# Reading a minibinder's interface, swap by swap

The starting design is a helical minibinder of 73 residues that rests its second and third helices against a PH domain-containing protein from Hirschia. Every structure here is computed, and every statement about binding comes from prediction, not measurement.

Target sequence: MPKADMELDRWLKGLTQIIGEVLWRDWDPMDINEDPTSIDVYDPLVPGILRLLLNDAEPSEVADHLWKLEEEDLKLSVSQADTVDAANMLVNETHIYMDEHPQPNTYK

Starting binder: SELERIIEERMRELERKLRSGELSEAFPDALGYINEVVEEKAREFGLRPEEIREFLKALRLEYFKVVREIKAQ

Backbone model:
């Protein structure tokens, strides 16, 4: 009976959704979020960011990751202040989520 | 306008390449192609920065729309 596995999966999906929302709402380096059909365009980037956040990455580490995505994958010139702001939001929203929803099967 | 016509032509070509598999759907491949097309046309037609941004946005949205349609099939 995988009830514990279902709880962890649901917990991970919740955090995944939060990360995706921040990327689309607050990061959006391609400037496409005025079109609501684009809400999932950054979803392929979420797993790498999720891994960083689950490993307690510092805001500066998250910002460096986003900066590399902007320059290398998206071929963009973006303000570093905007990138840092998005990284801080990701870390803050993750902390809020983990405070409100303790990871199943662990004491945190 | 002439810019709108150019954008629409490039959107159609982008869709054709994606559906045929000539252009990879992978994020860096498709976006890299879009950047190259816009840069080429910007140089050819002397596009202003705001026109380049409009062009990029249109092609990026078209890419995601087409990929979503392909995955829905």
């Amino acid at each position: 009976m995988p009830k514990a596995d279902m709880e962890l999966d649901r917990w991970l999906k919740g955090l995944t959704q939060i990360i995706g929302e921040v990327l689309w709402r607050d990061w959006d380096p391609m400037d496409i979020n005025e079109d609501p059909t684009s809400i999932d365009v950054y979803d392929p980037l979420v797993p790498g960011i999720l891994r960083l956040l689950l490993n307690d990455a510092e805001p500066s580490e998250v910002a460096d990751h986003l900066w590399k995505l902007e320059e290398e994958d998206l071929k963009l010139s973006v303000s570093q202040a905007d990138t840092v702001d998005a990284a801080n939001m990701l870390v803050n929203e993750t902390h809020i989520y983990m405070d409100e929803h303790p990871q199943p099967n662990t004491y945190k | 306008s002439e810019l709108e016509r150019i954008i629409e032509e490039r959107m159609r070509e982008l869709e054709r390449k994606l559906r045929s598999g000539e252009l990879s759907e992978a994020f860096p491949d498709a976006l890299g192609y879009i950047n190259e097309v816009v840069e080429e046309k910007a140089r050819e037609f002397g596009l202003r920065p705001e026109e380049i941004r409009e062009f990029l946005k249109a092609l990026r949205l078209e890419y995601f729309k087409v990929v979503r349609e392909i995955k829905a099939q």

On the binder's second helix, F27 lies against the target's M30, L45 and L74, L31 also meets M30, and N35 hydrogen-bonds to the backbone of target L74. On the third helix, binder R60, L61 and F64 cover the target's M30, I32, D35 and V41. Flanking them, binder K57 forms salt bridges with target D31 and E34, and binder R68 with target D40.

All swaps are in the binder. Each variant is compared with the baseline, the best design so far.

## F64→H

What happens when F64, on the third helix, becomes histidine? The modelled interface deteriorates sharply. Phenylalanine covers the target's hydrophobic M30, I32 and V41, whereas the histidine variant has no reliable pose. In this setting, the smaller, more polar ring may be a poor substitute on that patch.

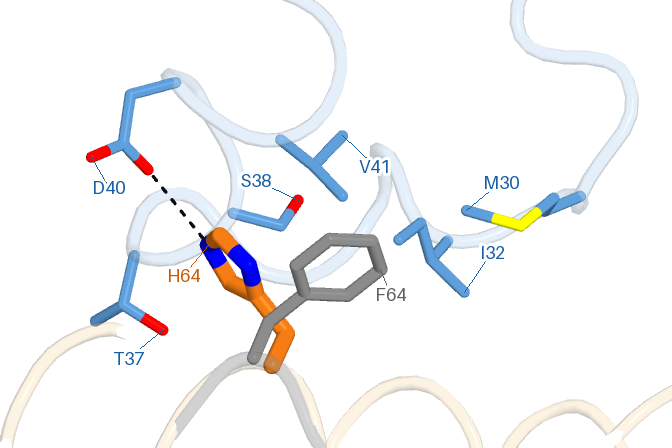
F64→H near target M30, I32, D40 and V41, with the old side chain gray, the new one orange and target residues blue. In every panel, a dashed line is a polar contact in that particular model; the text follows the consensus of the predictions, so the two can differ.

## F27→L/L31→R

How does the second helix respond to leucine at 27 and arginine at 31? Predicted binding is much weaker. Both original residues touch target M30, and F27 also reaches target L45 and L74; afterwards, the binder cannot be placed with confidence. Losing a ring or putting a charge beside nonpolar groups could each be costly, and this pair cannot separate them.

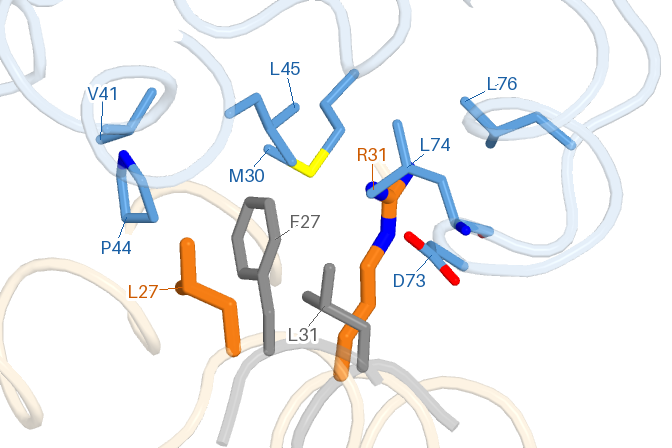
F27→L/L31→R laid onto the earlier pose, near target M30, L45 and L74.

## N35→D/R60→V

Suppose N35 becomes aspartate and R60 becomes valine: what follows? Predicted affinity decreases steeply. N35 bonds to the backbone of target L74 and R60 leans on target M30, but the variant's position is uncertain. Aspartate cannot donate a hydrogen bond as asparagine does, and valine lacks arginine's reach. Both swaps also shift the binder's charge toward negative, facing an acidic site.

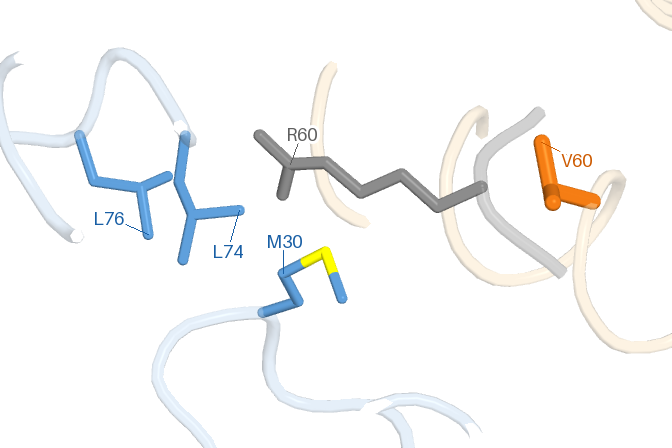
R60→V laid onto the earlier pose, near target M30, L74 and L76.

## L61→I

Does it matter if L61 becomes its isomer, isoleucine? It does: the modelled interface deteriorates. Leucine fits against the target's I32 and D35, while isoleucine yields no dependable arrangement. The two are similarly hydrophobic, so the likely issue is shape, with isoleucine branching closer to the backbone.

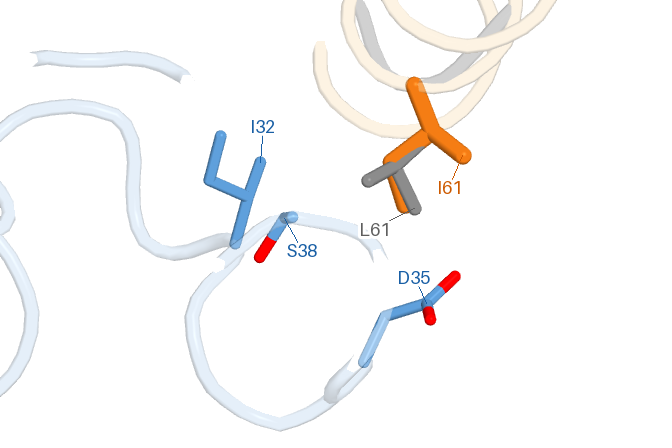
L61→I laid onto the earlier pose, near target I32, D35 and S38.

## P28→R

What does arginine do in place of P28 on the second helix? Predicted binding is weaker. Proline only grazes target D73, and although arginine could in principle pair with that acid, no convincing complex emerges. So light a contact explains little; proline's rigid ring may help shape the start of the helix.

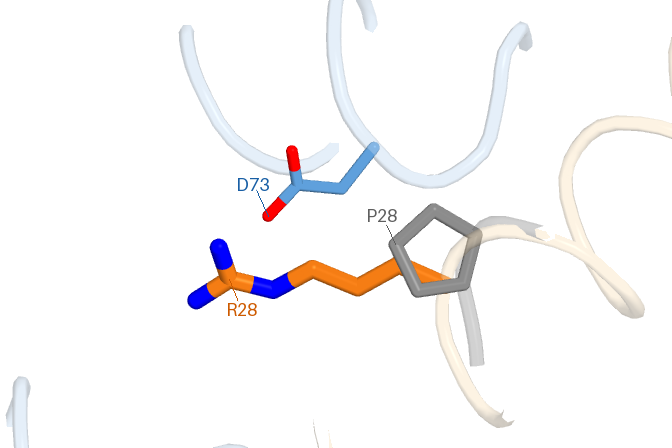
P28→R beside target D73.

## F64→L

How does leucine compare with phenylalanine at 64? Predicted affinity decreases. The ring's contacts with target M30, I32 and V41 give way to an unresolved pose. Leucine keeps the nonpolar character, which suggests that a flat ring matters here beyond hydrophobicity alone.

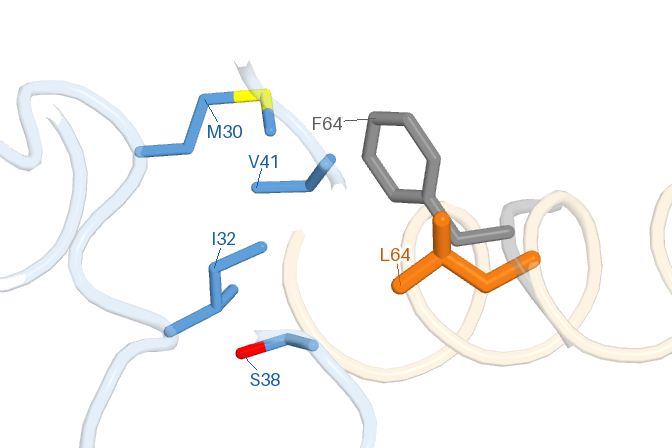
F64→L among target M30, I32, S38 and V41.

## F27→V/R60→Y

What comes of valine at 27 together with tyrosine at 60? The modelled interface deteriorates badly. In the baseline, F27 and R60 both meet target M30, from different helices; the variant settles nowhere convincingly. Valine may be too short to span the target's L45 and L74, and tyrosine removes a flexible positive side chain, but either swap could be responsible.

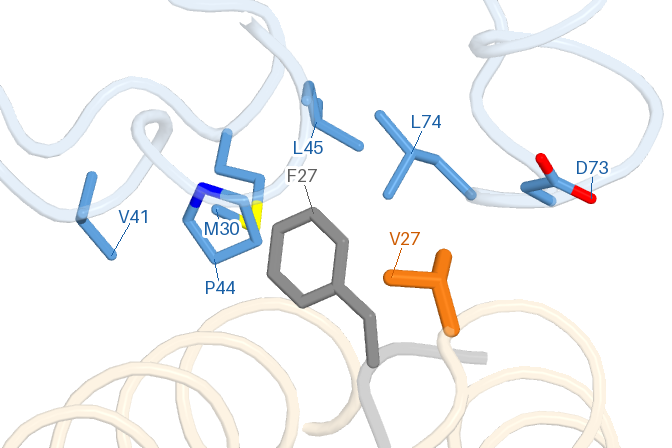
F27→V near target M30, L45 and L74.

## N35→L

And if N35 alone changes, to leucine? Predicted binding becomes far weaker. Asparagine's amide bonds to the backbone of target L74, and with leucine the docking is no longer trustworthy. The side chains are similar in size, so the missing hydrogen-bonding group is a plausible cause.

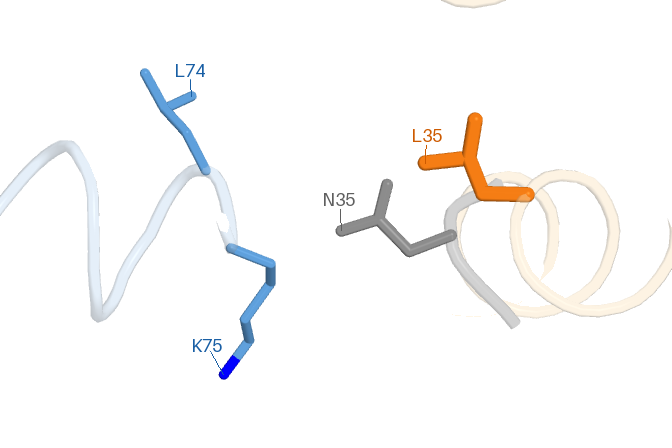
N35→L laid onto the earlier pose, near target L74 and K75.

## F64→M

Where does methionine at 64 leave the design? Predicted affinity drops a long way. Phenylalanine presents a broad, rigid face to target M30, I32 and V41, while methionine gives no well-defined complex. As with leucine, a nonpolar chain apparently does not replace the ring.

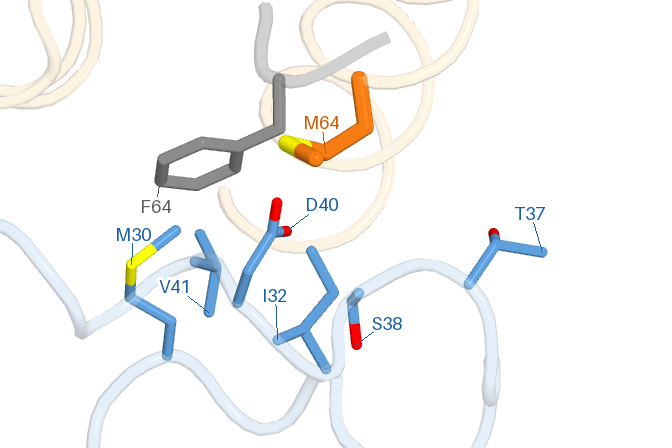
F64→M among target M30, I32 and V41.

## R68→K

What is the effect of exchanging R68, on the third helix, for lysine? The modelled interface improves. Arginine forms a salt bridge with target D40 and a hydrogen bond to the backbone of target T37; in this model, lysine keeps only the salt bridge. The contacts do not explain the gain, though a slimmer positive tip may fit more easily.

This variant becomes the baseline. In it, binder F27 rests on target P44, L45 and L74.

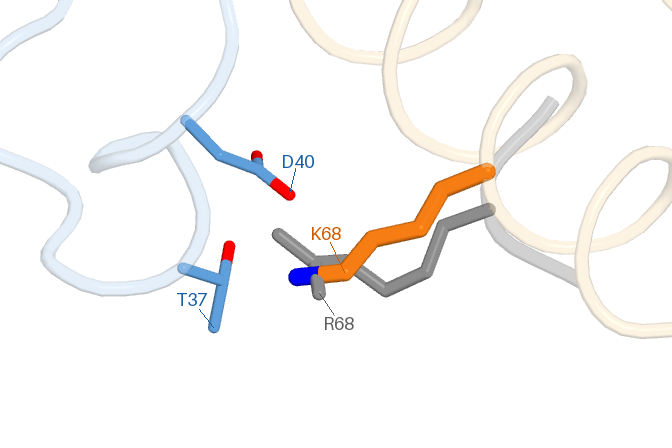
R68→K beside target T37 and D40.

## F27→I/L61→M

With K68 in place, how do isoleucine at 27 and methionine at 61 fare? Predicted binding is considerably weaker. F27 covers target P44, L45 and L74, and L61 meets target I32 and D35, but the variant lacks a credible pose. Both replacements are hydrophobic, which points to shape, without showing which position matters more.

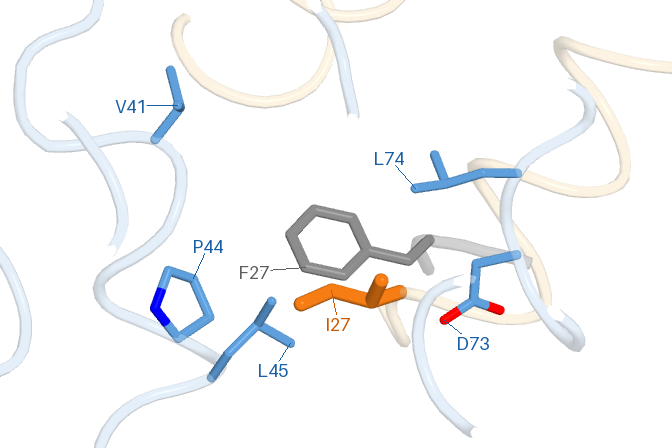
F27→I near target P44, L45 and L74.

## F27→P/F64→H

What if F27 becomes proline while F64 becomes histidine? Predicted affinity decreases greatly. The phenylalanines sit on neighbouring target patches, F27 on P44, L45 and L74, and F64 on M30, I32 and V41. With both replaced, the binder's placement is in doubt. Proline offers less surface and may distort the helix, though its share of the loss is unknown.

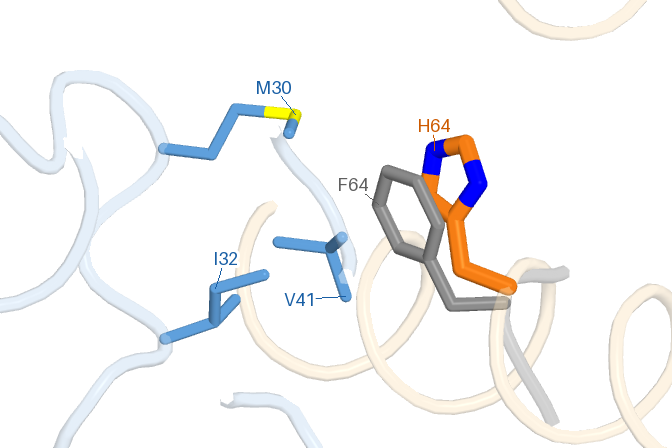
F64→H laid onto the earlier pose, near target M30, I32 and V41.

## P28→K

How about lysine in place of P28? The modelled interface deteriorates markedly. Proline brushes the target's E72, D73 and K75, and lysine leaves the complex poorly defined. As with arginine, nearby acids do not guarantee a salt bridge, and proline's hold on the backbone may count for more.

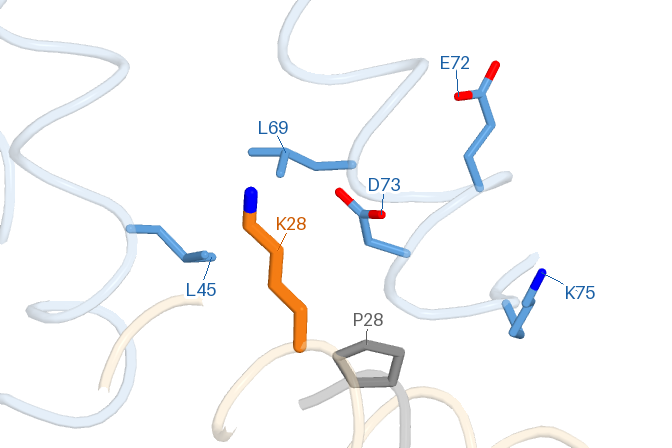
P28→K near target E72, D73 and K75.

## F45→Y/F64→H

What results from tyrosine at 45, on the second helix, combined with histidine at 64? Predicted binding is much stronger. Position 45 makes no lasting contact with the target before or after. At 64, the contacts move from target M30, I32 and V41 to S38, D40 and V41, including a hydrogen bond to D40. Binder F27 and P28 also now press against target D73.

Histidine plausibly suits this more polar spot because it combines a flat ring with hydrogen-bonding nitrogens. Yet the same swap fared poorly in the starting design and alongside P27, so its value seems to depend on context. Y45 may act indirectly and K68 may contribute, but no variant isolates their roles here. Both swaps join K68 in the new baseline.

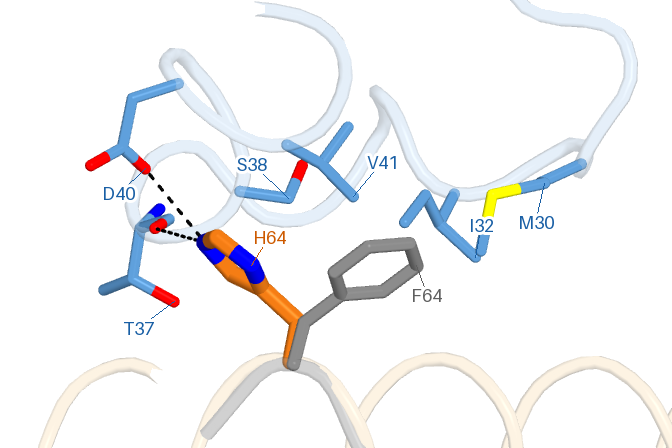
F64→H near target M30, I32, S38, D40 and V41.

## P28→A/L61→I

How does this baseline respond to alanine at 28 and isoleucine at 61? Predicted affinity falls sharply. P28 sits against target D73 and L61 against target I32 and D35, whereas the variant has no secure placement. Isoleucine was already unfavorable by itself, and losing proline's rigidity may add to the cost.

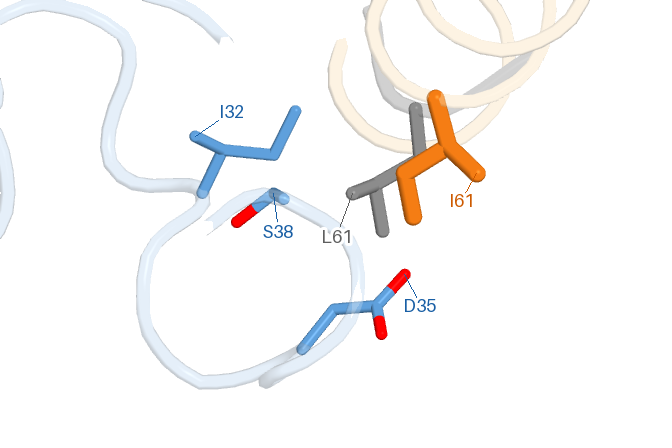
L61→I laid out with target I32, D35 and S38.

## K68→W

What does tryptophan do in place of K68? The modelled interface deteriorates severely. In the current baseline, lysine both pairs with target D40 and bonds to the backbone of target T37; with tryptophan, no clear pose is found. A bulky, neutral ring cannot form that salt bridge and may crowd the site.

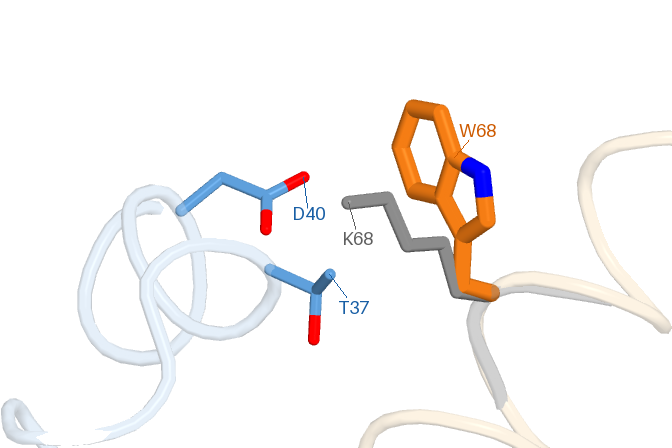
K68→W laid onto the earlier pose, near target T37 and D40.

## The resulting design

The best design overall carries F45→Y/F64→H/R68→K. Its interface is confidently modelled, and its predicted binding is far stronger than the starting design's.

Final binder: SELERIIEERMRELERKLRSGELSEAFPDALGYINEVVEEKAREYGLRPEEIREFLKALRLEYHKVVKEIKAQ

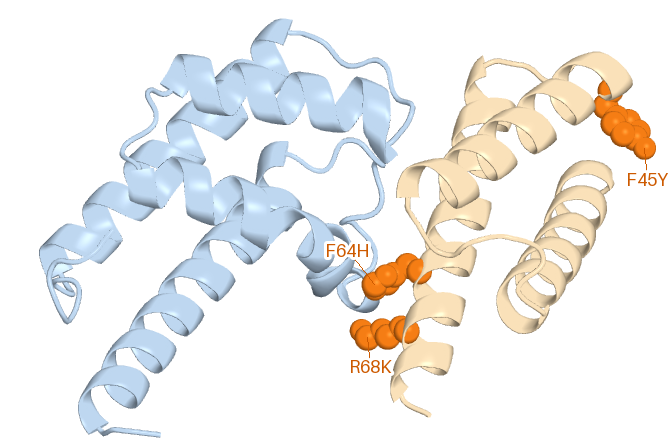
The whole final complex, with the target pale blue, the binder pale orange and the side chains that differ from the start as orange spheres.

## What this target wants

The predictions favor a binder that covers the target's nonpolar patches with well-fitted side chains and meets the surrounding acids with positive or hydrogen-bonding groups.

On the second helix, they favor phenylalanine at 27 over target P44, L45, D73 and L74, and leucine at 31 against target M30 and L74, although both were changed only in pairs. Proline is preferred at 28, and asparagine at 35, whose hydrogen bond now goes to the backbone of target K75.

On the third helix, leucine at 61 suits target I32 and D35, while R60, also changed only in pairs, lies along target M30 and bonds to its backbone. K57, never varied, pairs with target D31 and E34. Target D40 is best served by lysine at 68 and histidine at 64, the latter favored only in company with Y45 and K68.

The predictions argue against leucine or methionine at 64, long positive side chains at 28, leucine at 35, isoleucine at 61 and tryptophan at 68. Shrinking F27 also looks risky, as every variant that did so has much weaker predicted binding.